Editing an antibody against a Mycoplasmatota HMA domain-containing protein

The target was an HMA domain-containing protein from Mycoplasmatota: MPIVYMKLAGINCAGCLTTIESAVYRVGVTHFEYDVAEEKVKIVFEPENVSLDEIIETIHIAGFDTYVTEIIEYKQESDL

The starting antibody Fv, numbered sequentially along each chain, was: VH: EVQLEQSGAELMKPGASVKISCKATGYIFKNQRIEWIKQRPGHSLEWIGEITPGRGTAYYNEKVKGKVTFTADASSNTAYMQLSSLTSEDSAVYYCARNRLGDSYWGQGTTLTVSS VL: DIELTQSPATLSVTPGDSVSLSCRASQSVLNYLHWYQQKSHESPRLLIKYASKLQSGIPSRFSGSGSGTDFTLSINSVETEDFGVYFCQQRVMKPFTFGGGTKLDIK

Co-folded model of the target and the binder:
């Protein structure tokens, strides 16, 4: 499963990360976390279930702009 | 049907500024990214950036920072690209495009010629 | 920026030939590699999305394969309407760069 790191613009509110988290899980993301130290969102997803385009789109619809900063590919299904 | 109609060809002198328009129909324009692509004669396509109408947020390729400004008017469903301080390097066809979730729609292109 | 290198730069073929066009990325773009066709005086037209998915309305003689960094566009039995320039584009990281293009010419 790929791991994607994204920088998010417009995260200035207490509920913003909760809103983003709900949006990405709704489209089938496997794992979401925010890295406070790196100021980045980490997303793990199964490409067969949801595309990166869909993840970015759902965040955009929720009102936040994103851009990918790093992609890490894994070929083992159990590697989380 | 999604359609992007661009403004007509422009013939400009060096040092001038020009504003190219892209009118969108057939979808909800607000909060839908519009991209801009440059193509010089005999060259490849160059992605120059995008704007989200309504929010007004834009992303620019570093290669065009300071040259290009994107704006959009959600009430007229029109996106704009302004190029400043024109040089012959700016002579190209400019496309607007909407790419979303595997759909791809392009304007017809606007030819800009910068000639002394 | 992610660089895309297309090869060959020009490919001269006779209608009926089968051809493959290469696009190589400087880093992984997963499957977020799209192929466009551009004919003279026209806007680019999407052929293949997500490396291998045929766009609606595109003839089935077009196909795409690959993932990560190495991608191929294949045309089985080229027709006269297929001549033009083919571009790959990655859409994983901004700026969404294009390859330099492969021109498909009549031999």
């Amino acid at each position: 499963m790929p791991i994607v790191y994204m920088k998010l613009a417009g995260i200035n509110c207490a509920g913003c990360l909760t809103t983003i988290e709900s949006a990405v899980y709704r489209v089938g993301v496997t794992h979401f976390e925010y890295d406070v130290a790196e100021e980045k969102v980490k997303i793990v997803f199964e490409p067969e279930n949801v595309s990166l385009d869909e993840i970015i789109e759902t965040i955009h619809i929720a009102g936040f702009d994103t851009y990918v900063t790093e992609i890490i590919e894994y070929k083992q299904e159990s590697d989380l | 049907e999604v359609q992007l109609e661009q403004s007509g060809a422009e013939l400009m002198k060096p040092g001038a500024s020009v504003k190219i328009s892209c009118k969108a129909t057939g979808y909800i324009f607000k909060n839908q990214r519009i991209e801009w692509i440059k193509q010089r004669p005999g060259h490849s396509l160059e992605w120059i950036g995008e704007i989200t109408p309504g929010r007004g947020t834009a992303y620019y390729n570093e290669k065009v920072k300071g040259k290009v400004t994107f704006t959009a008017d959600a009430s007229s469903n029109t996106a704009y690209m302004q190029l400043s301080s024109l040089t012959s390097e700016d002579s190209a066809v400019y496309y607007c495009a909407r790419n979303r979730l595997g759909d791809s729609y392009w304007g017809q292109g606007t030819t800009l010629t910068v000639s002394s | 920026d992610i660089e895309l290198t297309q090869s060959p730069a020009t490919l001269s073929v006779t209608p009926g030939d089968s051809v493959s066009l290469s696009c190589r990325a400087s880093q992984s773009v997963l499957n977020y590699l799209h192929w466009y066709q551009q004919k003279s005086h026209e806007s680019p037209r999407l052929l293949i999305k997500y490396a291998s998915k045929l766009q609606s309305g595109i003839p089935s003689r077009f196909s795409g394969s690959g993932s990560g960094t190495d991608f191929t566009l294949s045309i089985n039995s080229v027709e006269t309407e297929d001549f033009g320039v083919y571009f790959c584009q990655q859409r994983v990281m901004k700026p969404f760069t294009f390859g330099g293009g492969t021109k498909l010419d009549i031999k």

All structures and outcomes here were computed rather than measured, with each edit's effect inferred from how a prediction model rated the interface.

The first design combined heavy-chain Gly102Ser + light-chain Tyr50Phe. Gly102, in CDR-H3, grazed target Asp53, while Tyr50, in CDR-L2, packed and hydrogen-bonded against it. Predicted binding was severely impaired, and no reliable pose emerged. Phenylalanine lacks the hydroxyl that suits an aspartate, and serine may have crowded the loop, so either edit could have been responsible.

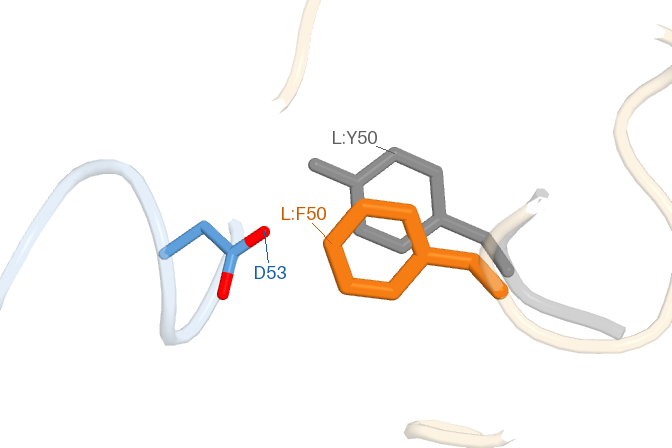
Light-chain Tyr50Phe near target Asp53, overlaid on the parent's pose, with the old side chain gray, the new one orange and target residues blue. Only one of the repeated predictions is pictured each time, with dashes for its possible hydrogen bonds; a bond that most other predictions lack is treated as absent in the text.

Next came heavy-chain Arg33Ala + light-chain Tyr32Phe. Arg33, in CDR-H1, formed a salt bridge with target Glu57 and leaned on His60. Tyr32, in CDR-L1, lay against target Ser51 and Leu52, hydrogen-bonding to the latter's backbone. Against the parent sequence, the variant lost heavily on predicted affinity. The model could not place it confidently, plausibly because alanine surrendered both charge and reach, whereas phenylalanine at least kept the ring.

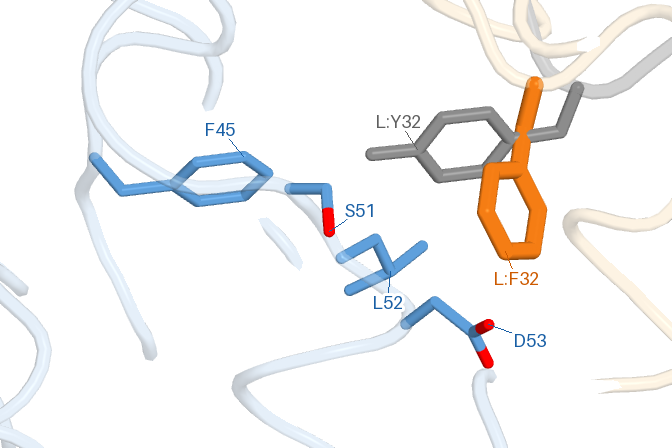
Light-chain Tyr32Phe beside target Phe45, Ser51, Leu52 and Asp53.

Heavy-chain Thr52Val + Leu101Ser changed two residues facing one target helix. Thr52, in CDR-H2, packed and hydrogen-bonded against target His60, and Leu101, in CDR-H3, covered Asp53, Glu54 and Glu57. Carrying these edits, the binder formed a far weaker predicted interaction than the parent, without a dependable pose. Valine cannot hydrogen-bond through its side chain and serine covers little surface, so both losses may have mattered.

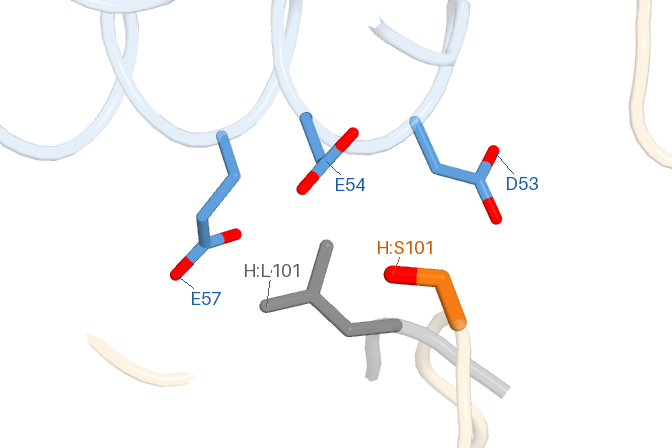
Heavy-chain Leu101Ser by target Asp53, Glu54 and Glu57, overlaid on the parent's pose.

In light-chain Ser28Lys + Val92Ile, the CDR-L1 serine had hydrogen-bonded to target Glu73 and the CDR-L3 valine had rested on Ile71. Modelled binding was impaired. Lys28 made a salt bridge with Glu73 but also approached target Lys75, while Ile92 reached Leu52 as well as Ile71. Repulsion between the lysines, or a tight fit for isoleucine, may have outweighed the added contacts.

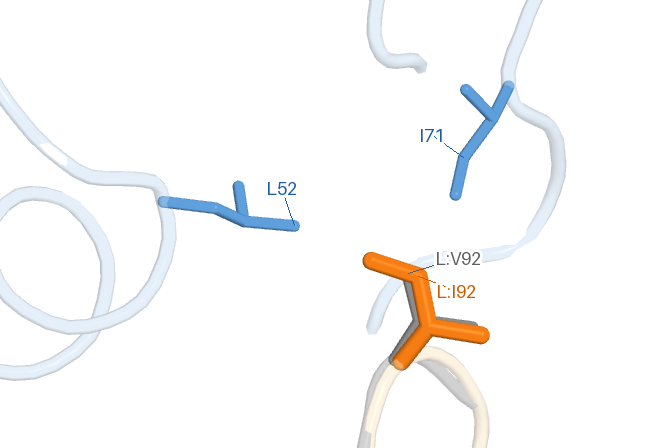
Light-chain Val92Ile with target Leu52 and Ile71.

Heavy-chain Arg33His + light-chain Ser28Gly replaced the arginine that engaged target Glu57 and His60, and the serine bonded to Glu73. The variant lost badly to the parent on expected affinity, and its pose was uncertain. Histidine is shorter than arginine and mostly neutral, making it an unlikely substitute in the salt bridge, though glycine also removed a hydrogen-bonding group.

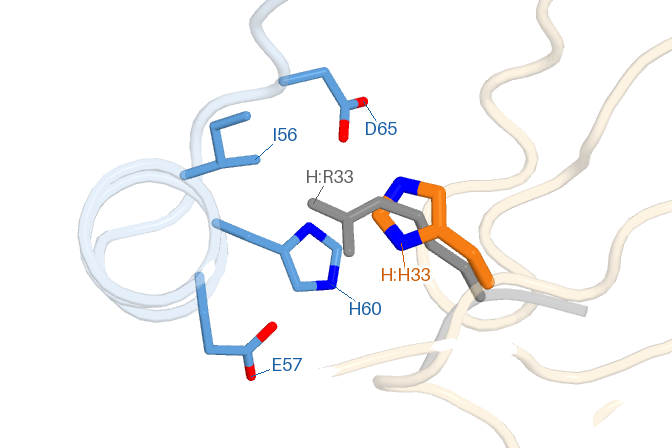
Heavy-chain Arg33His near target Ile56, Glu57, His60 and Asp65.

Heavy-chain Thr57Ser + Arg100Tyr altered a CDR-H2 threonine hydrogen-bonded to target Asp65 and a CDR-H3 arginine that packed and formed a salt bridge against Glu57. With this pair, the predicted interaction was stronger, and the design became the parent sequence. Ser57 kept the hydrogen bond, and Tyr100 lay against Glu57. Since heavy-chain Arg33 already paired with that glutamate, a ring may have served better than another positive charge, although the edits were not separated.

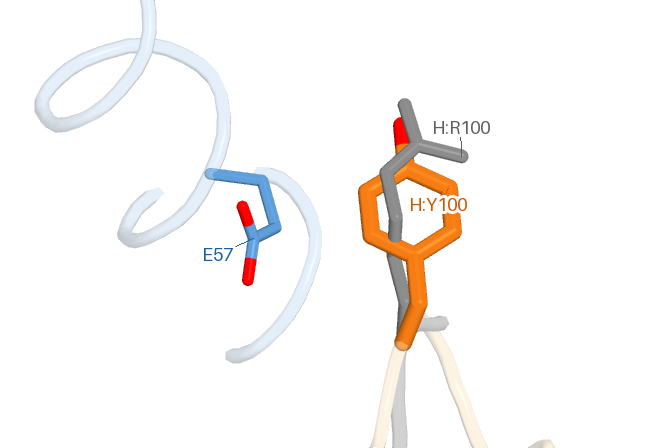
Heavy-chain Arg100Tyr beside target Glu57.

Light-chain Ser28Asn + Tyr32Phe followed. In the new parent, Ser28 only brushed target Ile71 and Glu73, while Tyr32 packed against Leu52 and Asp53 and bonded to the Leu52 backbone. Predicted binding was roughly preserved, and the parent was kept. Asn28 hydrogen-bonded to Glu73, and Phe32 retained the packing without the backbone bond. The hydroxyl thus seemed dispensable, unless asparagine compensated, which cast more suspicion on heavy-chain Arg33Ala earlier.

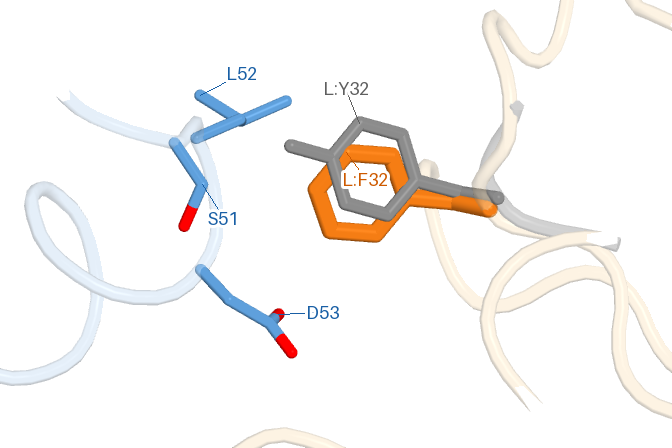
Light-chain Tyr32Phe with target Ser51, Leu52 and Asp53.

Heavy-chain Ser57Asn + Gly102Tyr enlarged the serine bonded to target Asp65 and the glycine skimming Asp53. Against the parent, the variant lost by a wide margin on computed affinity. Asn57 still bonded to Asp65, and Tyr102 merely grazed Glu54. Light-chain Tyr32 gained contact with target Ser51, but heavy-chain Arg33 lost its hydrogen bond to His60 and Tyr100 left Glu57. A bulky ring replacing glycine may have disturbed CDR-H3.

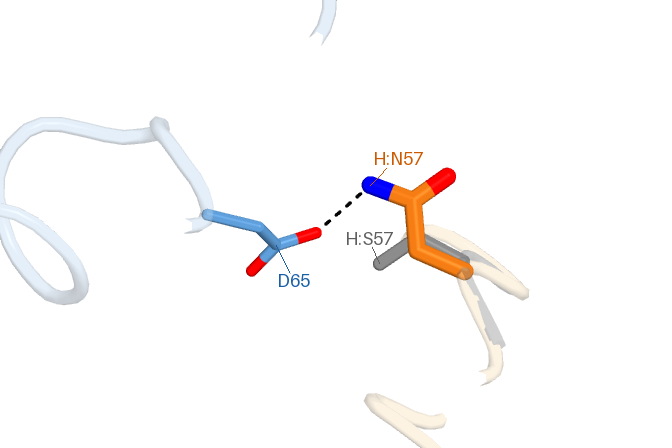
Heavy-chain Ser57Asn beside target Asp65.

Light-chain Tyr32Phe + Met93His changed the tyrosine at target Leu52 and Asp53, plus a CDR-L3 methionine stretched along the target strand from Val68 to Ile71. The binder's modelled interaction was much weaker than the parent's. Phe32 packed as before, while His93 bonded to the Val68 backbone and touched Ile71 but abandoned Thr69 and Glu70. As Phe32 had been tolerated once, losing methionine's flexible, nonpolar coverage was the likelier cause.

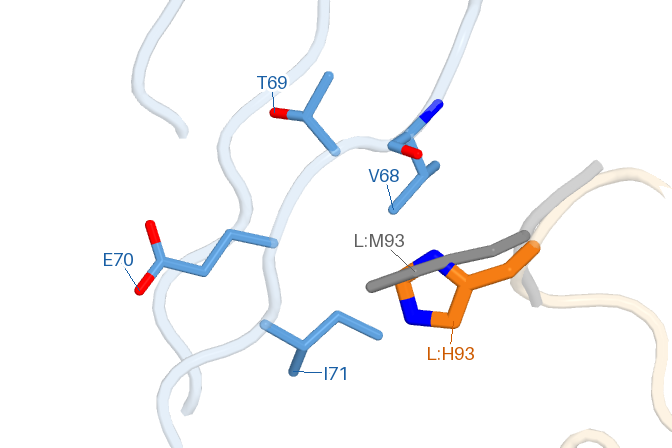
Light-chain Met93His along target Val68, Thr69, Glu70 and Ile71.

In heavy-chain Tyr59Asp + light-chain Val92Phe, the CDR-H2 tyrosine had packed against target Tyr67 and the valine against Ile71. Predicted binding was sharply impaired, with no trustworthy pose. Aspartate traded aromatic packing for negative charge near an already acidic surface, and phenylalanine may have been too large for valine's place.

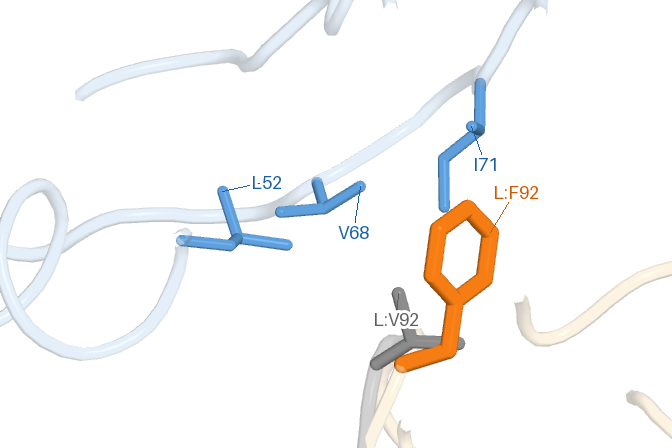
Light-chain Val92Phe near target Leu52, Val68 and Ile71, overlaid on the parent's pose.

Heavy-chain Arg33Lys + Ala58Thr edited the arginine that bridged to target Glu57 and hydrogen-bonded to His60, along with a CDR-H2 alanine just touching Tyr67. The variant lost to the parent on predicted affinity. Lys33 kept only the packing against His60, Thr58 made no lasting contact, and heavy-chain Arg55 stopped packing on His60. Charge alone seemed insufficient, perhaps because arginine's broad tip could bond to both target residues at once.

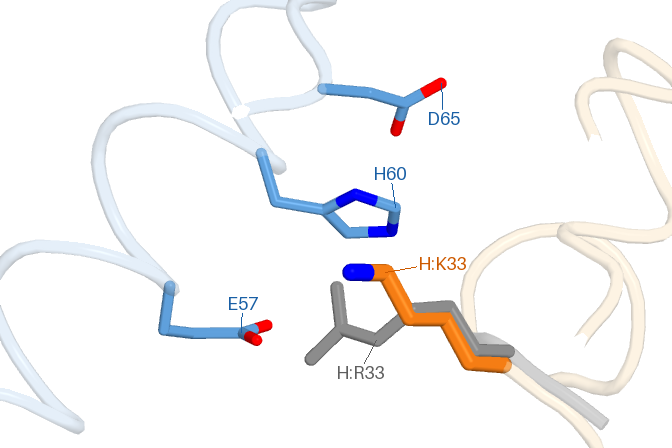
Heavy-chain Arg33Lys near target Glu57, His60 and Asp65.

Heavy-chain Arg33Lys + light-chain Ser28Gly paired the same replacement at target Glu57 and His60 with removal of the serine brushing Ile71 and Glu73. Carrying both, the binder was expected to interact far more weakly than the parent. Lys33 again lacked arginine's polar bonds, heavy-chain Arg55 again lost its His60 packing, and Gly28 had no stable contact. The repeated pattern implicated lysine, while glycine may have added to the cost by loosening CDR-L1.

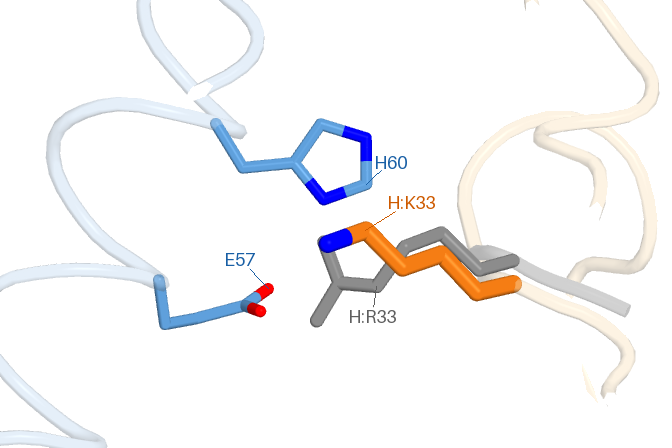
Heavy-chain Arg33Lys with target Glu57 and His60.

Light-chain Tyr32Gln + Met93Arg put polar side chains in place of the ring at target Leu52 and Asp53 and the methionine spanning Val68 to Ile71. Modelled binding was greatly impaired. The antibody adopted a different pose, in which Gln32 bonded to the backbone of target Tyr34 and Val36 and Arg93 found no consistent partner. This suggested that the original packing helped hold the light chain in place.

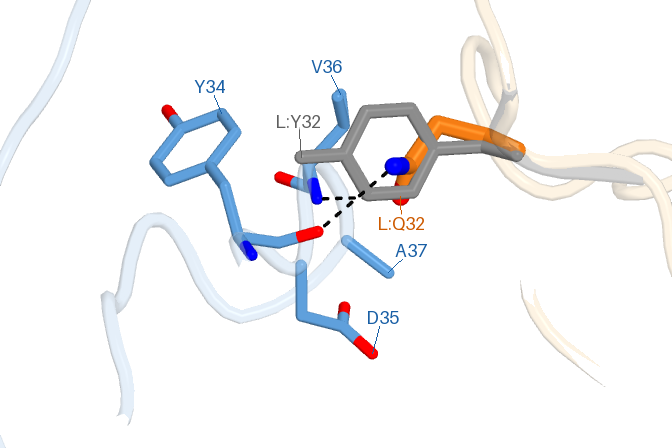
Light-chain Tyr32Gln near target Tyr34, Asp35, Val36 and Ala37, with the parent overlaid on the variant's pose.

Heavy-chain Thr52Glu + Gly102Val replaced the threonine bonded to target His60 and the glycine at the edge of Asp53. Against the parent, the variant lost heavily on predicted affinity and had no convincing pose. Glutamate may have been repelled by nearby target Asp65, and branched valine may have strained a backbone suited to glycine.

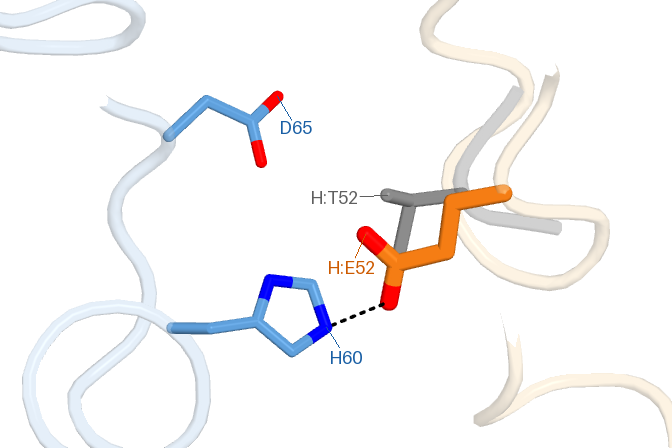
Heavy-chain Thr52Glu near target His60 and Asp65.

Heavy-chain Arg55His + Gly102Tyr changed that glycine again, together with a CDR-H2 arginine that hydrogen-bonded to target His60 and its backbone, packed against His60 and Gly63, and formed a salt bridge with Asp65. The computed interaction was much weaker than the parent's, and the pose was unresolved. Histidine probably could not span those partners, but Tyr102 had already accompanied a large predicted loss, so the blame remained unclear.

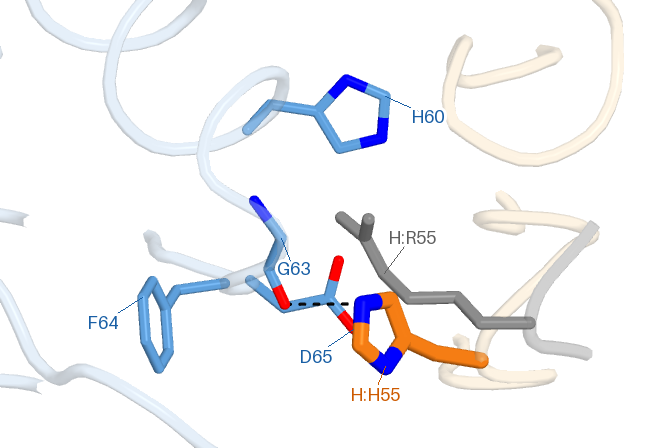
Heavy-chain Arg55His near target His60, Gly63, Phe64 and Asp65.

In heavy-chain Phe29Tyr + light-chain Lys94Pro, the CDR-H1 phenylalanine had no regular target contact, and the CDR-L3 lysine had bonded to the backbone of target Thr66. Predicted binding was improved, making this the parent sequence. Pro94 packed against target Tyr67, which also gained a hydrogen bond from heavy-chain Glu50, although heavy-chain Arg55 lost its His60 packing. Proline may have stiffened the loop while offering the ring a nonpolar surface. Tyr29 stayed off the target, but an indirect contribution was possible.

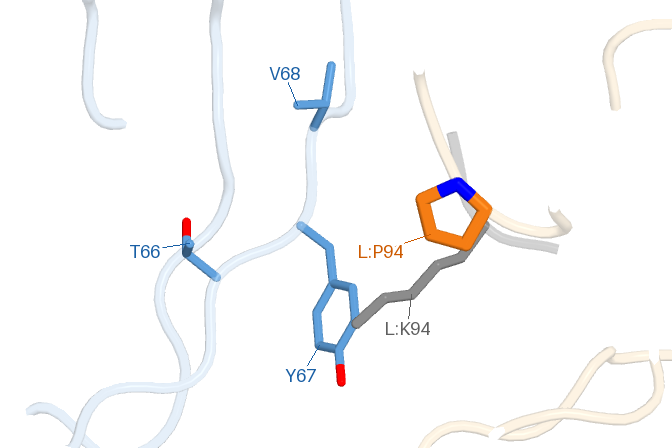
Light-chain Lys94Pro beside target Thr66, Tyr67 and Val68.

Heavy-chain Leu101Met + light-chain Leu30Val swapped the leucine over target Asp53, Glu54 and Glu57 and a CDR-L1 leucine against Pro2, Ile71 and Glu73. The variant roughly tied on predicted affinity and was not carried forward. Met101 covered the same residues, Val30 no longer reached Pro2, and the bond from heavy-chain Glu50 to target Tyr67 disappeared. Both positions apparently allowed some variation in nonpolar shape.

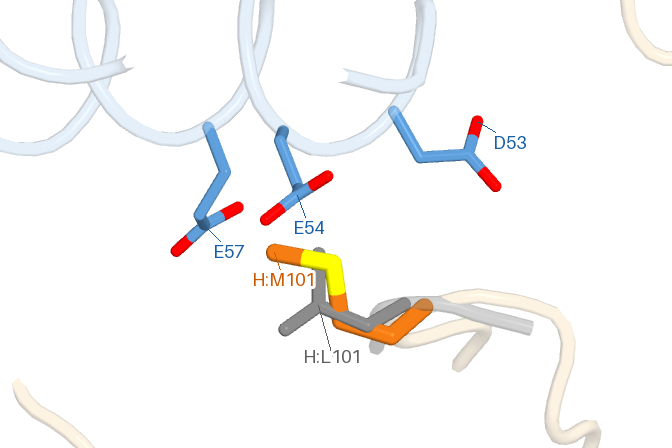
Heavy-chain Leu101Met over target Asp53, Glu54 and Glu57.

Heavy-chain Ser57Thr + Asn99Trp restored the starting threonine where serine bonded to target Asp65, and replaced a CDR-H3 asparagine that scarcely met Glu57. Carrying these edits, the binder formed a stronger predicted interaction than the parent, and both were kept. Trp99 hydrogen-bonded to target Asp53, and Thr57 added packing to its Asp65 bond. Heavy-chain Thr52 also bonded to Asp65, while the Glu50 bond to target Tyr67 was lost. Fuller engagement of both aspartates may have explained the gain.

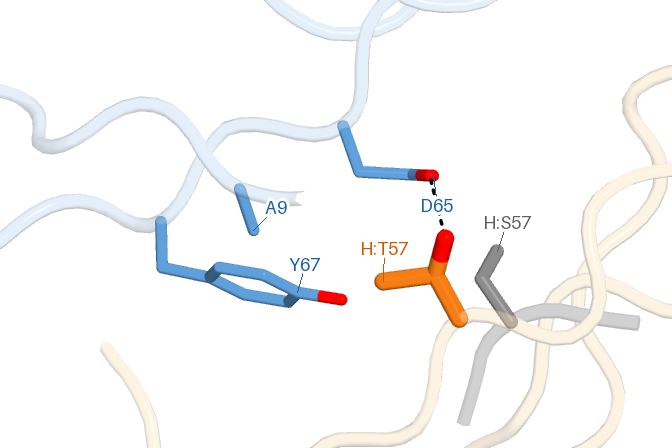
Heavy-chain Ser57Thr near target Ala9, Asp65 and Tyr67.

That design was the best overall, with a confidently modelled interface and far better predicted binding than the start. It carried heavy-chain Phe29Tyr + Asn99Trp + Arg100Tyr and light-chain Lys94Pro.

Its sequence was: VH: EVQLEQSGAELMKPGASVKISCKATGYIYKNQRIEWIKQRPGHSLEWIGEITPGRGTAYYNEKVKGKVTFTADASSNTAYMQLSSLTSEDSAVYYCARWYLGDSYWGQGTTLTVSS VL: DIELTQSPATLSVTPGDSVSLSCRASQSVLNYLHWYQQKSHESPRLLIKYASKLQSGIPSRFSGSGSGTDFTLSINSVETEDFGVYFCQQRVMPPFTFGGGTKLDIK

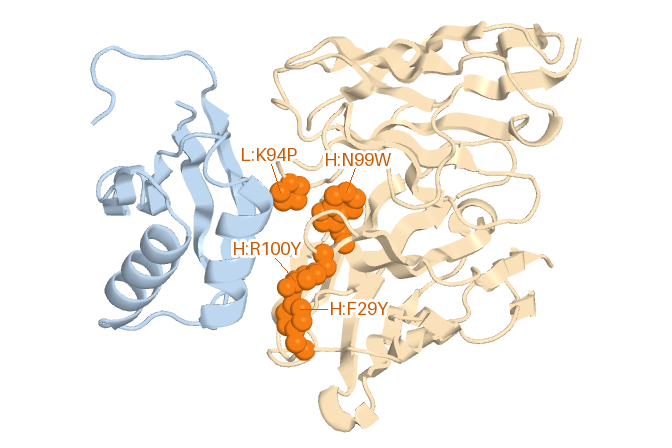
The whole final complex, with the target pale blue, the binder pale orange and side chains differing from the start as orange spheres.

Because edits came in pairs, the lessons for individual positions remained inferences. On the heavy chain, the predictions favored Arg33 at target Glu57 and His60, with Arg55 and small hydroxyl-bearing residues at 52 and 57 around Asp65. They favored Trp99, Tyr100 and leucine or methionine at 101 against the acidic helix, beside an unchanged Gly102. Target Tyr67 was best served by heavy-chain Tyr59 and light-chain Pro94.

On the light chain, they favored Tyr50 for target Asp53, an aromatic ring at 32 against Leu52, and nonpolar residues around Ile71: leucine or valine at 30, Val92 and Met93. Serine or asparagine at 28 suited target Glu73.

The predictions argued against replacing heavy-chain Arg33 or Arg55, enlarging Gly102, or adding acids at heavy-chain 52 and 59. They also disfavored larger residues at light-chain 92 and polar ones at 93. Although this target surface was acidic, extra positive charge was no dependable gain, and the favored designs combined well-placed arginines with hydrogen-bond donors and close packing.